# Editing an antibody Fv against a Cro/CI family transcriptional regulator

The target was a Cro/CI family transcriptional regulator, a member of a well-known group of DNA-binding proteins. The site combined a helical face with neighbouring strands and an acidic turn.

Target sequence: MTQRLKLKDYADRFGQTKAASDLGVYQSAIFKAINSKRNITVTVHEDGSVSAEELKPFPSNRRDSQAA

Starting Fv: VH: QVQLVQSGAEVKKPGSSVKVSCKASGGTLHFYIVHWVRQAPGQGLEWIGRIFQEFGWINYNQKFKGRATITADKSTSTAYMELSSLRSEDTAVYYCARIENGRGYTFGYWGQGTLVTVSS VL: QIQLTQSPSSLSASVGDRVTITCSASSSVKYIYWYQQKPGKAPKAWIYYTDKLESGVPSRFSGSGSGTDYTLTISSLQPEDFATYYCQQYEGTTWTFGGGTKVEIK

In silico complex, binder last:
């Protein structure tokens, strides 16, 4: 009964201003996160509360990835 | 600033139905959860149900399940609550209320209330 | 469904008094929300997440508690604070209100 959307899809559907308010951040943070293509999934819970999680690689800076 | 404007007071007979409307001035009511709450004269607040139209979520207080029907019309930014098989105990002020934001569940916007009187 | 019991149901107090209102849940809840209602008016959101004041709420108001026992406190009662206060919760997707506490002038 939850809904899960990528941050971009959430912001496209509800607007960046509402997305920022729902997640407790400035609108500029939403804009930057989308433009940087960060892997953020928004969850709309059954009670209507909104949360988000970001998937990041670990380690964030691999020793053997510097040649890339 | 959002305003929720409800339909006018009604006088109903036992066994009939009432449908109360709640219209948002902002035109985006479907993006928010709308709750219906009633208050009998001299009594406390009682939750009836809620609708989140954008996702099609509708939930009722079990006390009212089978008698209450909550709907919304996206094109008019209006939510409705219909209560059937009315009894004298249903005499109350009926409020619509909207959640302020998705992180804190306070009813930040309330309609002015609609008095429904059920009498023979 | 969780029941909220408010205490007292009414109280009389003078301007300047410290007022404490309690809200007891039948089982543990994560947060309690408080509303102020004046006669003939819709309720106003007052305290959210147990202890956070809504915009425009005077700092003389505070909320606290956890588990089953929660309070709303007014440190120095003012004339505009005479109203009825309701607690509310929504754990498990059921929304319930306490019975209310009426604060009257002595």
């Amino acid at each position: 009964m939850t809904q899960r959307l990528k941050l971009k899809d959430y912001a496209d559907r509800f607007g960046q201003t509402k997305a920022a308010s729902d997640l407790g951040v400035y609108q500029s943070a939403i804009f930057k996160a989308i433009n940087s293509k960060r892997n953020i999934t928004v969850t709309v819970h059954e009670d209507g509360s909104v949360s988000a999680e970001e998937l990041k690689p670990f380690p964030s800076n691999r020793r053997d990835s510097q040649a890339a | 600033q959002v305003q929720l404007v409800q339909s006018g007071a009604e006088v109903k007979k036992p066994g009939s139905s009432v449908k109360v409307s709640c219209k948002a001035s902002g035109g985006t009511l479907h993006f928010y959860i709308v709750h219906w709450v009633r208050q009998a004269p001299g009594q406390g607040l009682e939750w009836i149900g809620r609708i989140f139209q954008e996702f099609g979520w509708i939930n009722y207080n079990q006390k009212f399940k089978g008698r209450a029907t909550i709907t919304a019309d996206k094109s008019t930014s209006t939510a409705y609550m219909e209560l059937s098989s009315l009894r004298s105990e249903d005499t109350a002020v009926y409020y619509c209320a909207r959640i302020e934001n998705g992180r804190g569940y306070t009813f930040g916007y309330w309609g002015q209330g609609t008095l429904v009187t059920v009498s023979s | 469904q969780i029941q909220l019991t408010q205490s007292p149901s009414s109280l009389s107090a003078s301007v300047g008094d410290r007022v404490t209102i309690t809200c007891s849940a039948s089982s543990s809840v994560k947060y309690i929300y408080w509303y102020q209602q004046k006669p003939g008016k819709a309720p106003k959101a007052w305290i959210y997440y147990t202890d956070k004041l809504e915009s425009g709420v005077p700092s003389r108001f505070s909320g606290s508690g956890s588990g089953t026992d929660y309070t709303l406190t007014i440190s120095s009662l003012q004339p505009e604070d005479f109203a009825t206060y309701y607690c509310q919760q929504y754990e498990g997707t059921t929304w319930t209100f306490g019975g209310g506490t009426k604060v009257e002038i002595k």

Every structure and binding outcome here came from computation, and nothing was measured. HC and LC mark the binder's heavy and light chains, and residues without either label belong to the target. Numbering is sequential along each chain and follows no antibody scheme.

## 1. HC p.Tyr32Phe

HC Tyr32, in CDR-H1, rested against target Lys18 in the starting design, which served as the initial running best. Applied to it, the edit was predicted to be roughly binding-neutral and was not kept.

The phenylalanine had no steady contact, and the pose shifted. Among other changes, HC Arg50 gained a salt bridge to Glu46 while HC Glu54 lost its own to Arg13. Such gains and losses may have cancelled out.

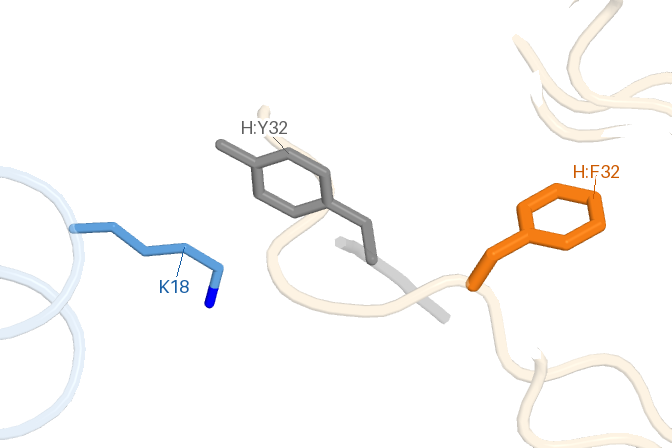
HC p.Tyr32Phe beside target Lys18, with the old side chain in gray, the new one in orange and the target in blue. Dashes in these pictures mark polar contacts in a single prediction; some don't hold up in repeat predictions, and the text doesn't count them.

## 2. HC p.Phe31Asp

HC Phe31, also in CDR-H1, lay against Phe14 and Lys18 on the target's helical face. Predicted binding by the mutant trailed far behind that of the running best.

No reliable pose emerged. Although aspartate might seem a natural partner for lysine, this position probably needed a nonpolar group to cover the Phe14 ring and the hydrocarbon stem of Lys18.

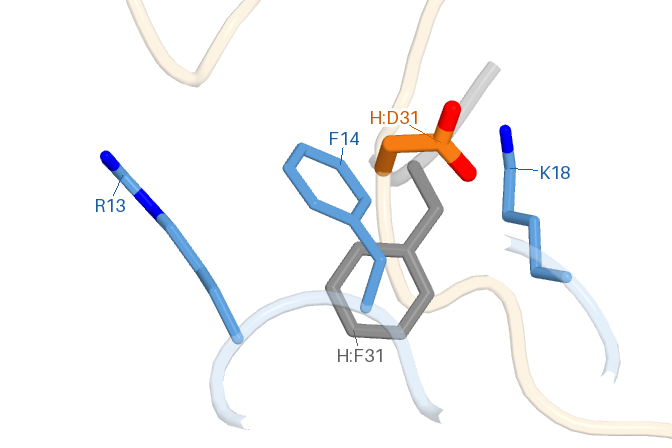
HC p.Phe31Asp laid onto the earlier design's pose, with target Arg13, Phe14 and Lys18.

## 3. HC p.Trp57Ser

HC Trp57, in CDR-H2, spanned two target segments, Met1 to Gln3 and Val44 to Glu46. The computed verdict on serine was a large loss.

The mutant could not be placed on the target with confidence. A small polar side chain presumably could not replace the broad indole surface that had bridged both segments.

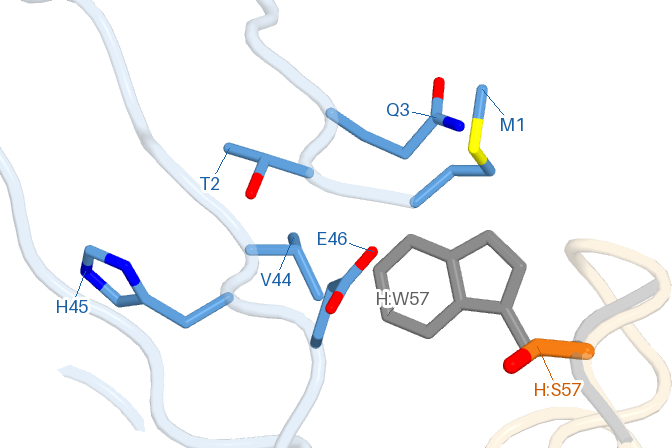
HC p.Trp57Ser with target Met1, Thr2, Gln3, Val44, His45 and Glu46.

## 4. HC p.Phe31Tyr

This edit added a hydroxyl to the CDR-H1 ring that touched Phe14 and Lys18. For this mutant, the modelled strength of binding shrank, so the running best stood.

Tyrosine kept both contacts and added a hydrogen bond to the Arg13 backbone, so the contacts alone did not explain the drop. Stripping water from the hydroxyl may have cost more than the new bond returned.

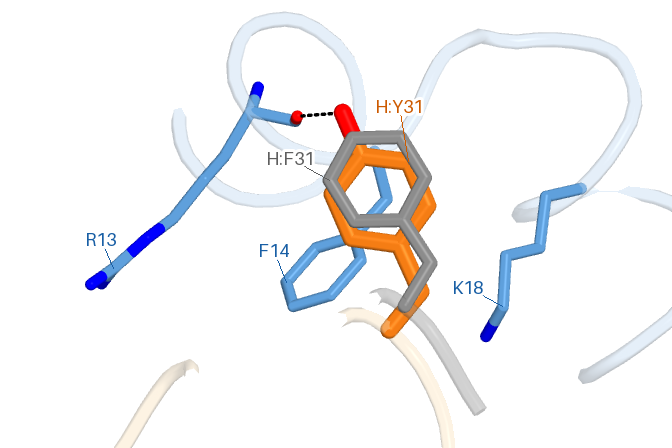
HC p.Phe31Tyr near target Arg13, Phe14 and Lys18.

## 5. HC p.Ile33Thr

HC Ile33, in CDR-H1, sat against target Gly48. The change left the binder's expected affinity about the same and was not carried forward.

Threonine only grazed Asp47 and Gly48. It kept isoleucine's branched shape with less nonpolar surface, which suggested that the original contact contributed little.

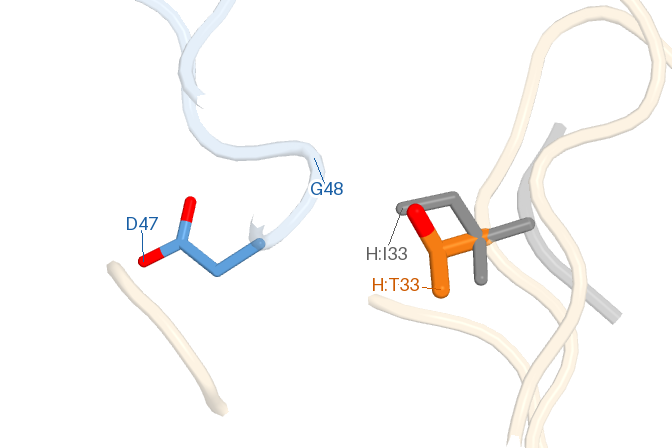
HC p.Ile33Thr beside target Asp47 and Gly48.

## 6. HC p.Tyr32Asn

A small amide replaced the CDR-H1 ring that leaned on Lys18. The edit was flagged for a large predicted loss of affinity.

There was no trustworthy pose to inspect. Since phenylalanine had been tolerated even without a steady target contact, the ring may have mattered mainly for supporting the loop's shape.

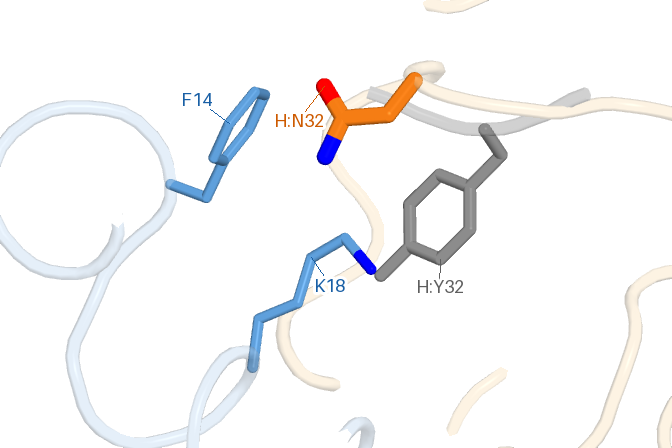
HC p.Tyr32Asn with target Phe14 and Lys18.

## 7. HC p.Phe55His

HC Phe55, in CDR-H2, nestled among Gln3, Arg13, Phe14 and Val44, where the target's helix met its strands. Applied to the running best, histidine was predicted to disfavor binding strongly.

The complex had no dependable pose. The smaller, more polar imidazole was probably a poor match for a recess lined partly by phenylalanine and valine.

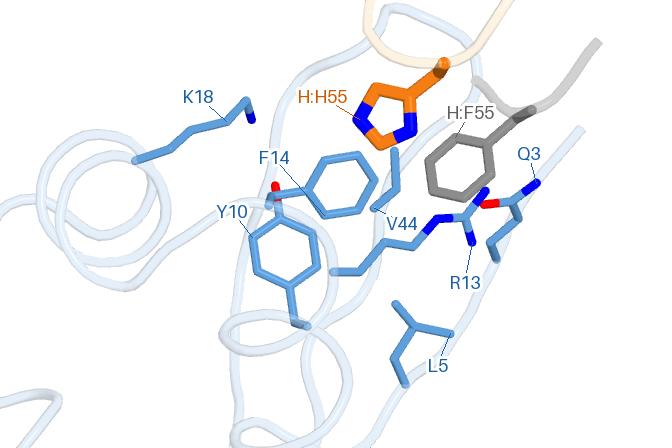
HC p.Phe55His among target residues including Gln3, Arg13, Phe14 and Val44.

## 8. HC p.Phe31Leu

An aliphatic side chain replaced the CDR-H1 ring lying on Phe14 and Lys18. Predicted binding by this mutant surpassed that of the running best, and the edit was carried forward.

Leucine held both contacts, and HC Phe52 now also reached Phe14. Its smaller size may have let the neighbouring loop settle closer. Together with the aspartate and tyrosine results, this pointed to a preference for a compact, nonpolar residue.

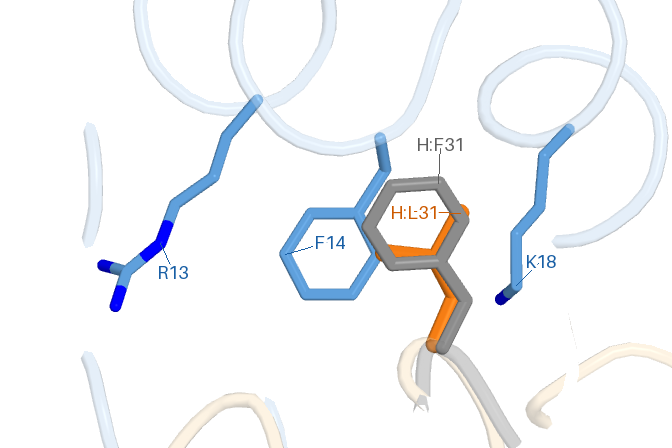
HC p.Phe31Leu near target Arg13, Phe14 and Lys18.

## 9. HC p.Gly102Leu

In the new running best, HC Gly102 of CDR-H3 only brushed Asp22. The computed verdict on leucine was a gain, and this mutant became the running best.

HC Leu102 lay against Asp22 and Val50, and its backbone hydrogen-bonded to Asp22. HC Arg103 gained contacts with Asp22 and Gly24, and the HC Leu31 backbone bonded to Lys18. Leucine probably filled spare room beside Val50 while making the loop less flexible.

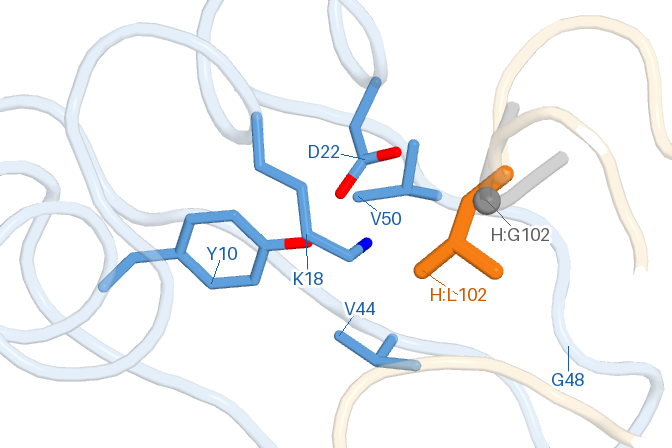
HC p.Gly102Leu among target residues including Asp22, Gly48 and Val50.

## 10. HC p.Phe55Trp

This edit enlarged the CDR-H2 ring held among Gln3, Arg13, Phe14 and Val44. The mutant's predicted binding strength shrank sharply, and the edit was dropped.

Tryptophan kept those partners and reached Leu5, while HC Asn101 gained contact with Asp22. However, the backbone hydrogen bond from HC Leu31 to Lys18 disappeared. The contacts did not readily explain so large a loss, though the bulkier ring may have strained the fit.

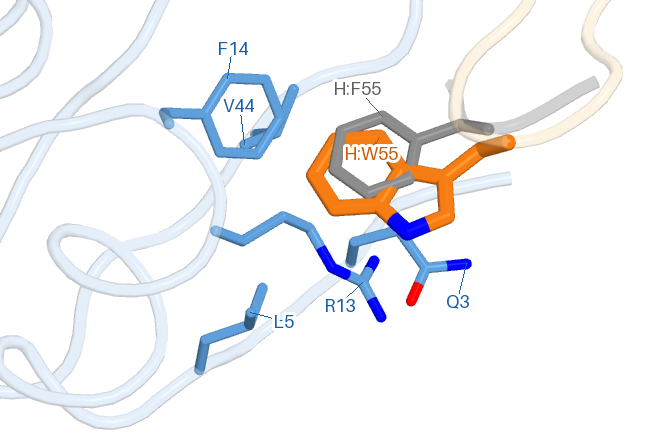
HC p.Phe55Trp with target Gln3, Leu5, Arg13, Phe14 and Val44.

## 11. HC p.Phe55Val

Here a short, branched side chain replaced the same ring between Gln3, Arg13, Phe14 and Val44. The change greatly decreased the binder's expected affinity.

No convincing pose was found. Valine was nonpolar but probably too short to fill the recess. With histidine and tryptophan also faring badly, the position appeared sensitive to both size and polarity.

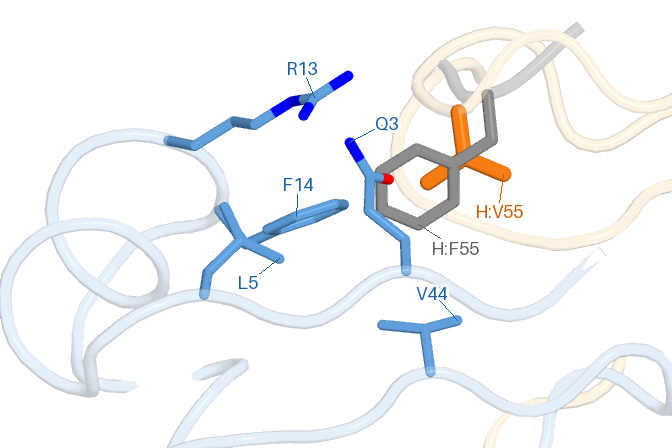
HC p.Phe55Val with target Gln3, Leu5, Arg13, Phe14 and Val44.

## 12. LC p.Trp95Lys

LC Trp95, in CDR-L3, made glancing contact with Asp47. The edit was flagged as making little difference to predicted affinity, so tryptophan stayed.

Lysine formed no lasting contact with the target. Despite the nearby acid, its flexible, charged side chain may simply have remained in water.

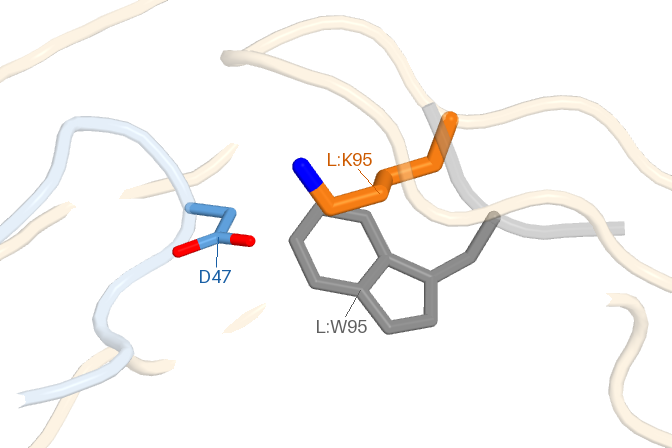
LC p.Trp95Lys near target Asp47.

## 13. HC p.Tyr105Leu

HC Tyr105, in CDR-H3, rested on Gly48 in the running best. Applied there, leucine was predicted to favor binding strongly, and it joined the retained edits.

HC Leu105 covered Asp47, Gly48 and Ser49. HC Arg50 gained a hydrogen bond to the Asp47 backbone, while HC Ile33 lost contact with Gly48. Because glycine leaves the backbone exposed, leucine may have fitted this stretch more closely than a long, rigid ring could.

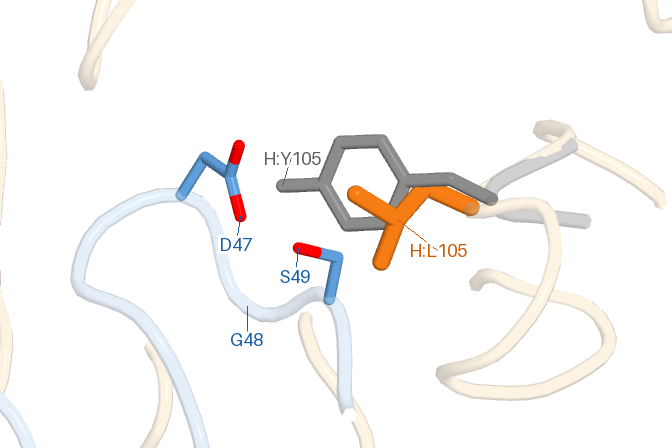
HC p.Tyr105Leu beside target Asp47, Gly48 and Ser49.

## 14. HC p.Leu105Val

This edit shortened the CDR-H3 leucine lying across Asp47, Gly48 and Ser49. Modelled binding by the mutant fell far short of the running best, so leucine remained.

Valine touched Gly48 and Ser49 but missed Asp47. HC Arg50 lost its bond to the Asp47 backbone, and HC Ile33 returned to Gly48. That arrangement resembled the one with tyrosine, suggesting that leucine's particular reach and shape mattered more than being small.

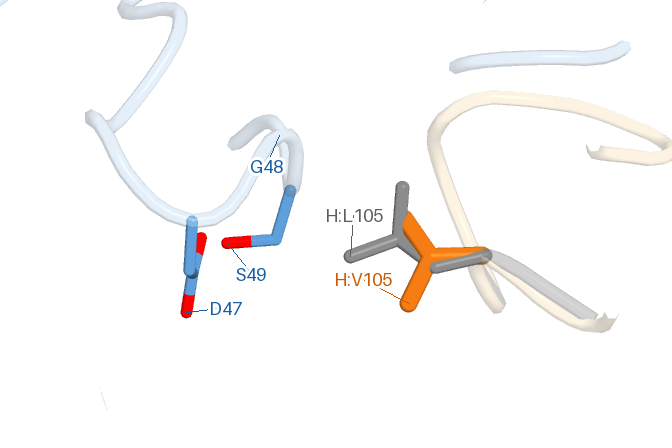
HC p.Leu105Val beside target Asp47, Gly48 and Ser49.

## 15. LC p.Gly92Lys

LC Gly92, in CDR-L3, only skimmed Asp47. The computed verdict on lysine was neutral, and the running best was unchanged.

Lysine likewise made only marginal contact with Asp47. The position was probably too peripheral for an added positive charge to form a useful salt bridge.

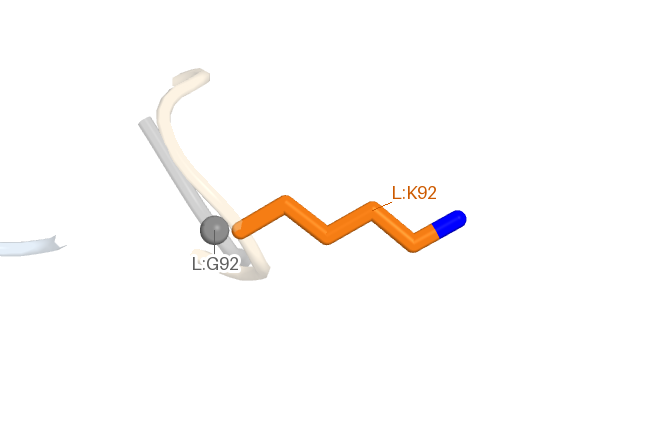
LC p.Gly92Lys, with no target residue close enough to be drawn.

## 16. HC p.Phe52Thr

HC Phe52, in CDR-H2, lay against target Phe14. For the threonine mutant, predicted binding strength dropped steeply.

Threonine had no steady target contact. The hydrogen bonds from HC Leu31 to Lys18, HC Arg50 to Asp47 and HC Leu102 to Asp22 all vanished. HC Ile33 regained Gly48 and the HC Glu54 backbone bonded to Arg13, evidently without compensating. The ring may have helped seat all the heavy-chain loops.

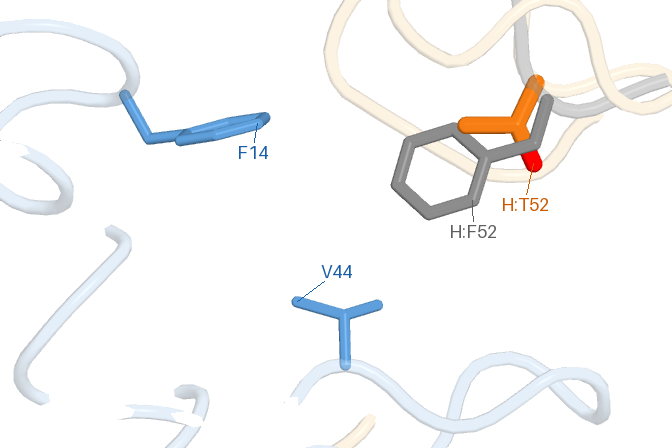
HC p.Phe52Thr with target Phe14 and Val44.

## 17. HC p.Trp57Val

HC Trp57 of CDR-H2 still bridged the stretches from Met1 to Gln3 and Val44 to Glu46. Changing it to valine greatly decreased the binder's expected affinity, and the edit was not kept.

As with serine, the pose was too uncertain to interpret. Hydrophobicity alone seemed insufficient, and the position probably needed a wide, flat ring.

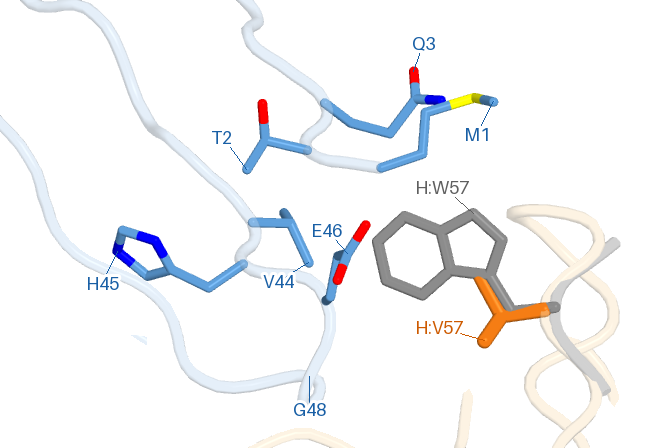
HC p.Trp57Val laid onto the earlier design's pose, with target Met1 to Gln3, Val44 to Glu46 and Gly48.

## The overall best design

The best design was mutant 13, carrying HC p.Phe31Leu + p.Gly102Leu + p.Tyr105Leu. It was predicted to bind far better than the start, with a confidently modelled interface.

Final Fv: VH: QVQLVQSGAEVKKPGSSVKVSCKASGGTLHLYIVHWVRQAPGQGLEWIGRIFQEFGWINYNQKFKGRATITADKSTSTAYMELSSLRSEDTAVYYCARIENLRGLTFGYWGQGTLVTVSS VL: QIQLTQSPSSLSASVGDRVTITCSASSSVKYIYWYQQKPGKAPKAWIYYTDKLESGVPSRFSGSGSGTDYTLTISSLQPEDFATYYCQQYEGTTWTFGGGTKVEIK

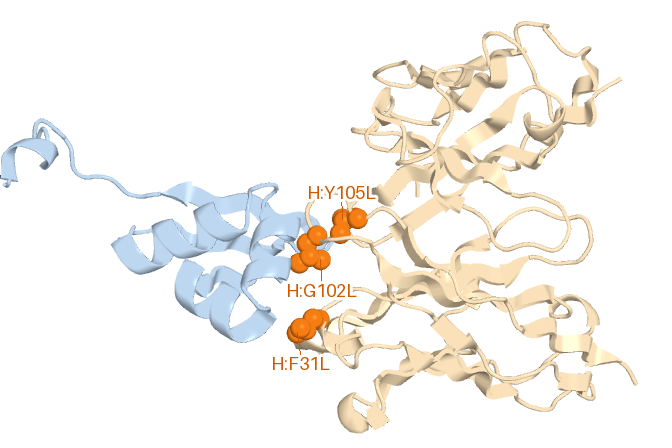
The whole final complex, with the target in pale blue, the binder in pale orange and the side chains that differ from the start as orange spheres.

## What this target wanted from a binder

The predictions favored an aromatic CDR-H2 core: HC Phe52 against Phe14, HC Phe55 between helix and strands, and HC Trp57 across the target's N terminus and Val44 to Glu46. Around that core they favored leucines, at HC 31 against Phe14 and Lys18, at HC 102 against Asp22 and Val50, and at HC 105 across Asp47 to Ser49. HC 32 accepted either tyrosine or phenylalanine.

Polar contacts framed this packing in the final model. HC Arg50 bonded to the backbone of Glu46 and Asp47, HC Glu54 paired with Arg13, HC Asn101 bonded to Ser21, and the HC Leu102 backbone engaged Asp22 and Val50.

The predictions argued against replacing the core rings or HC Tyr32 with small residues, enlarging HC Phe55, adding charge or a hydroxyl at HC 31, and shortening HC Leu105. Threonine at HC 33 was tolerated, and lysines at LC 92 or LC 95 brought no expected benefit despite the acidic turn nearby. Overall, the models favored nonpolar side chains closely matched in size and shape to each patch.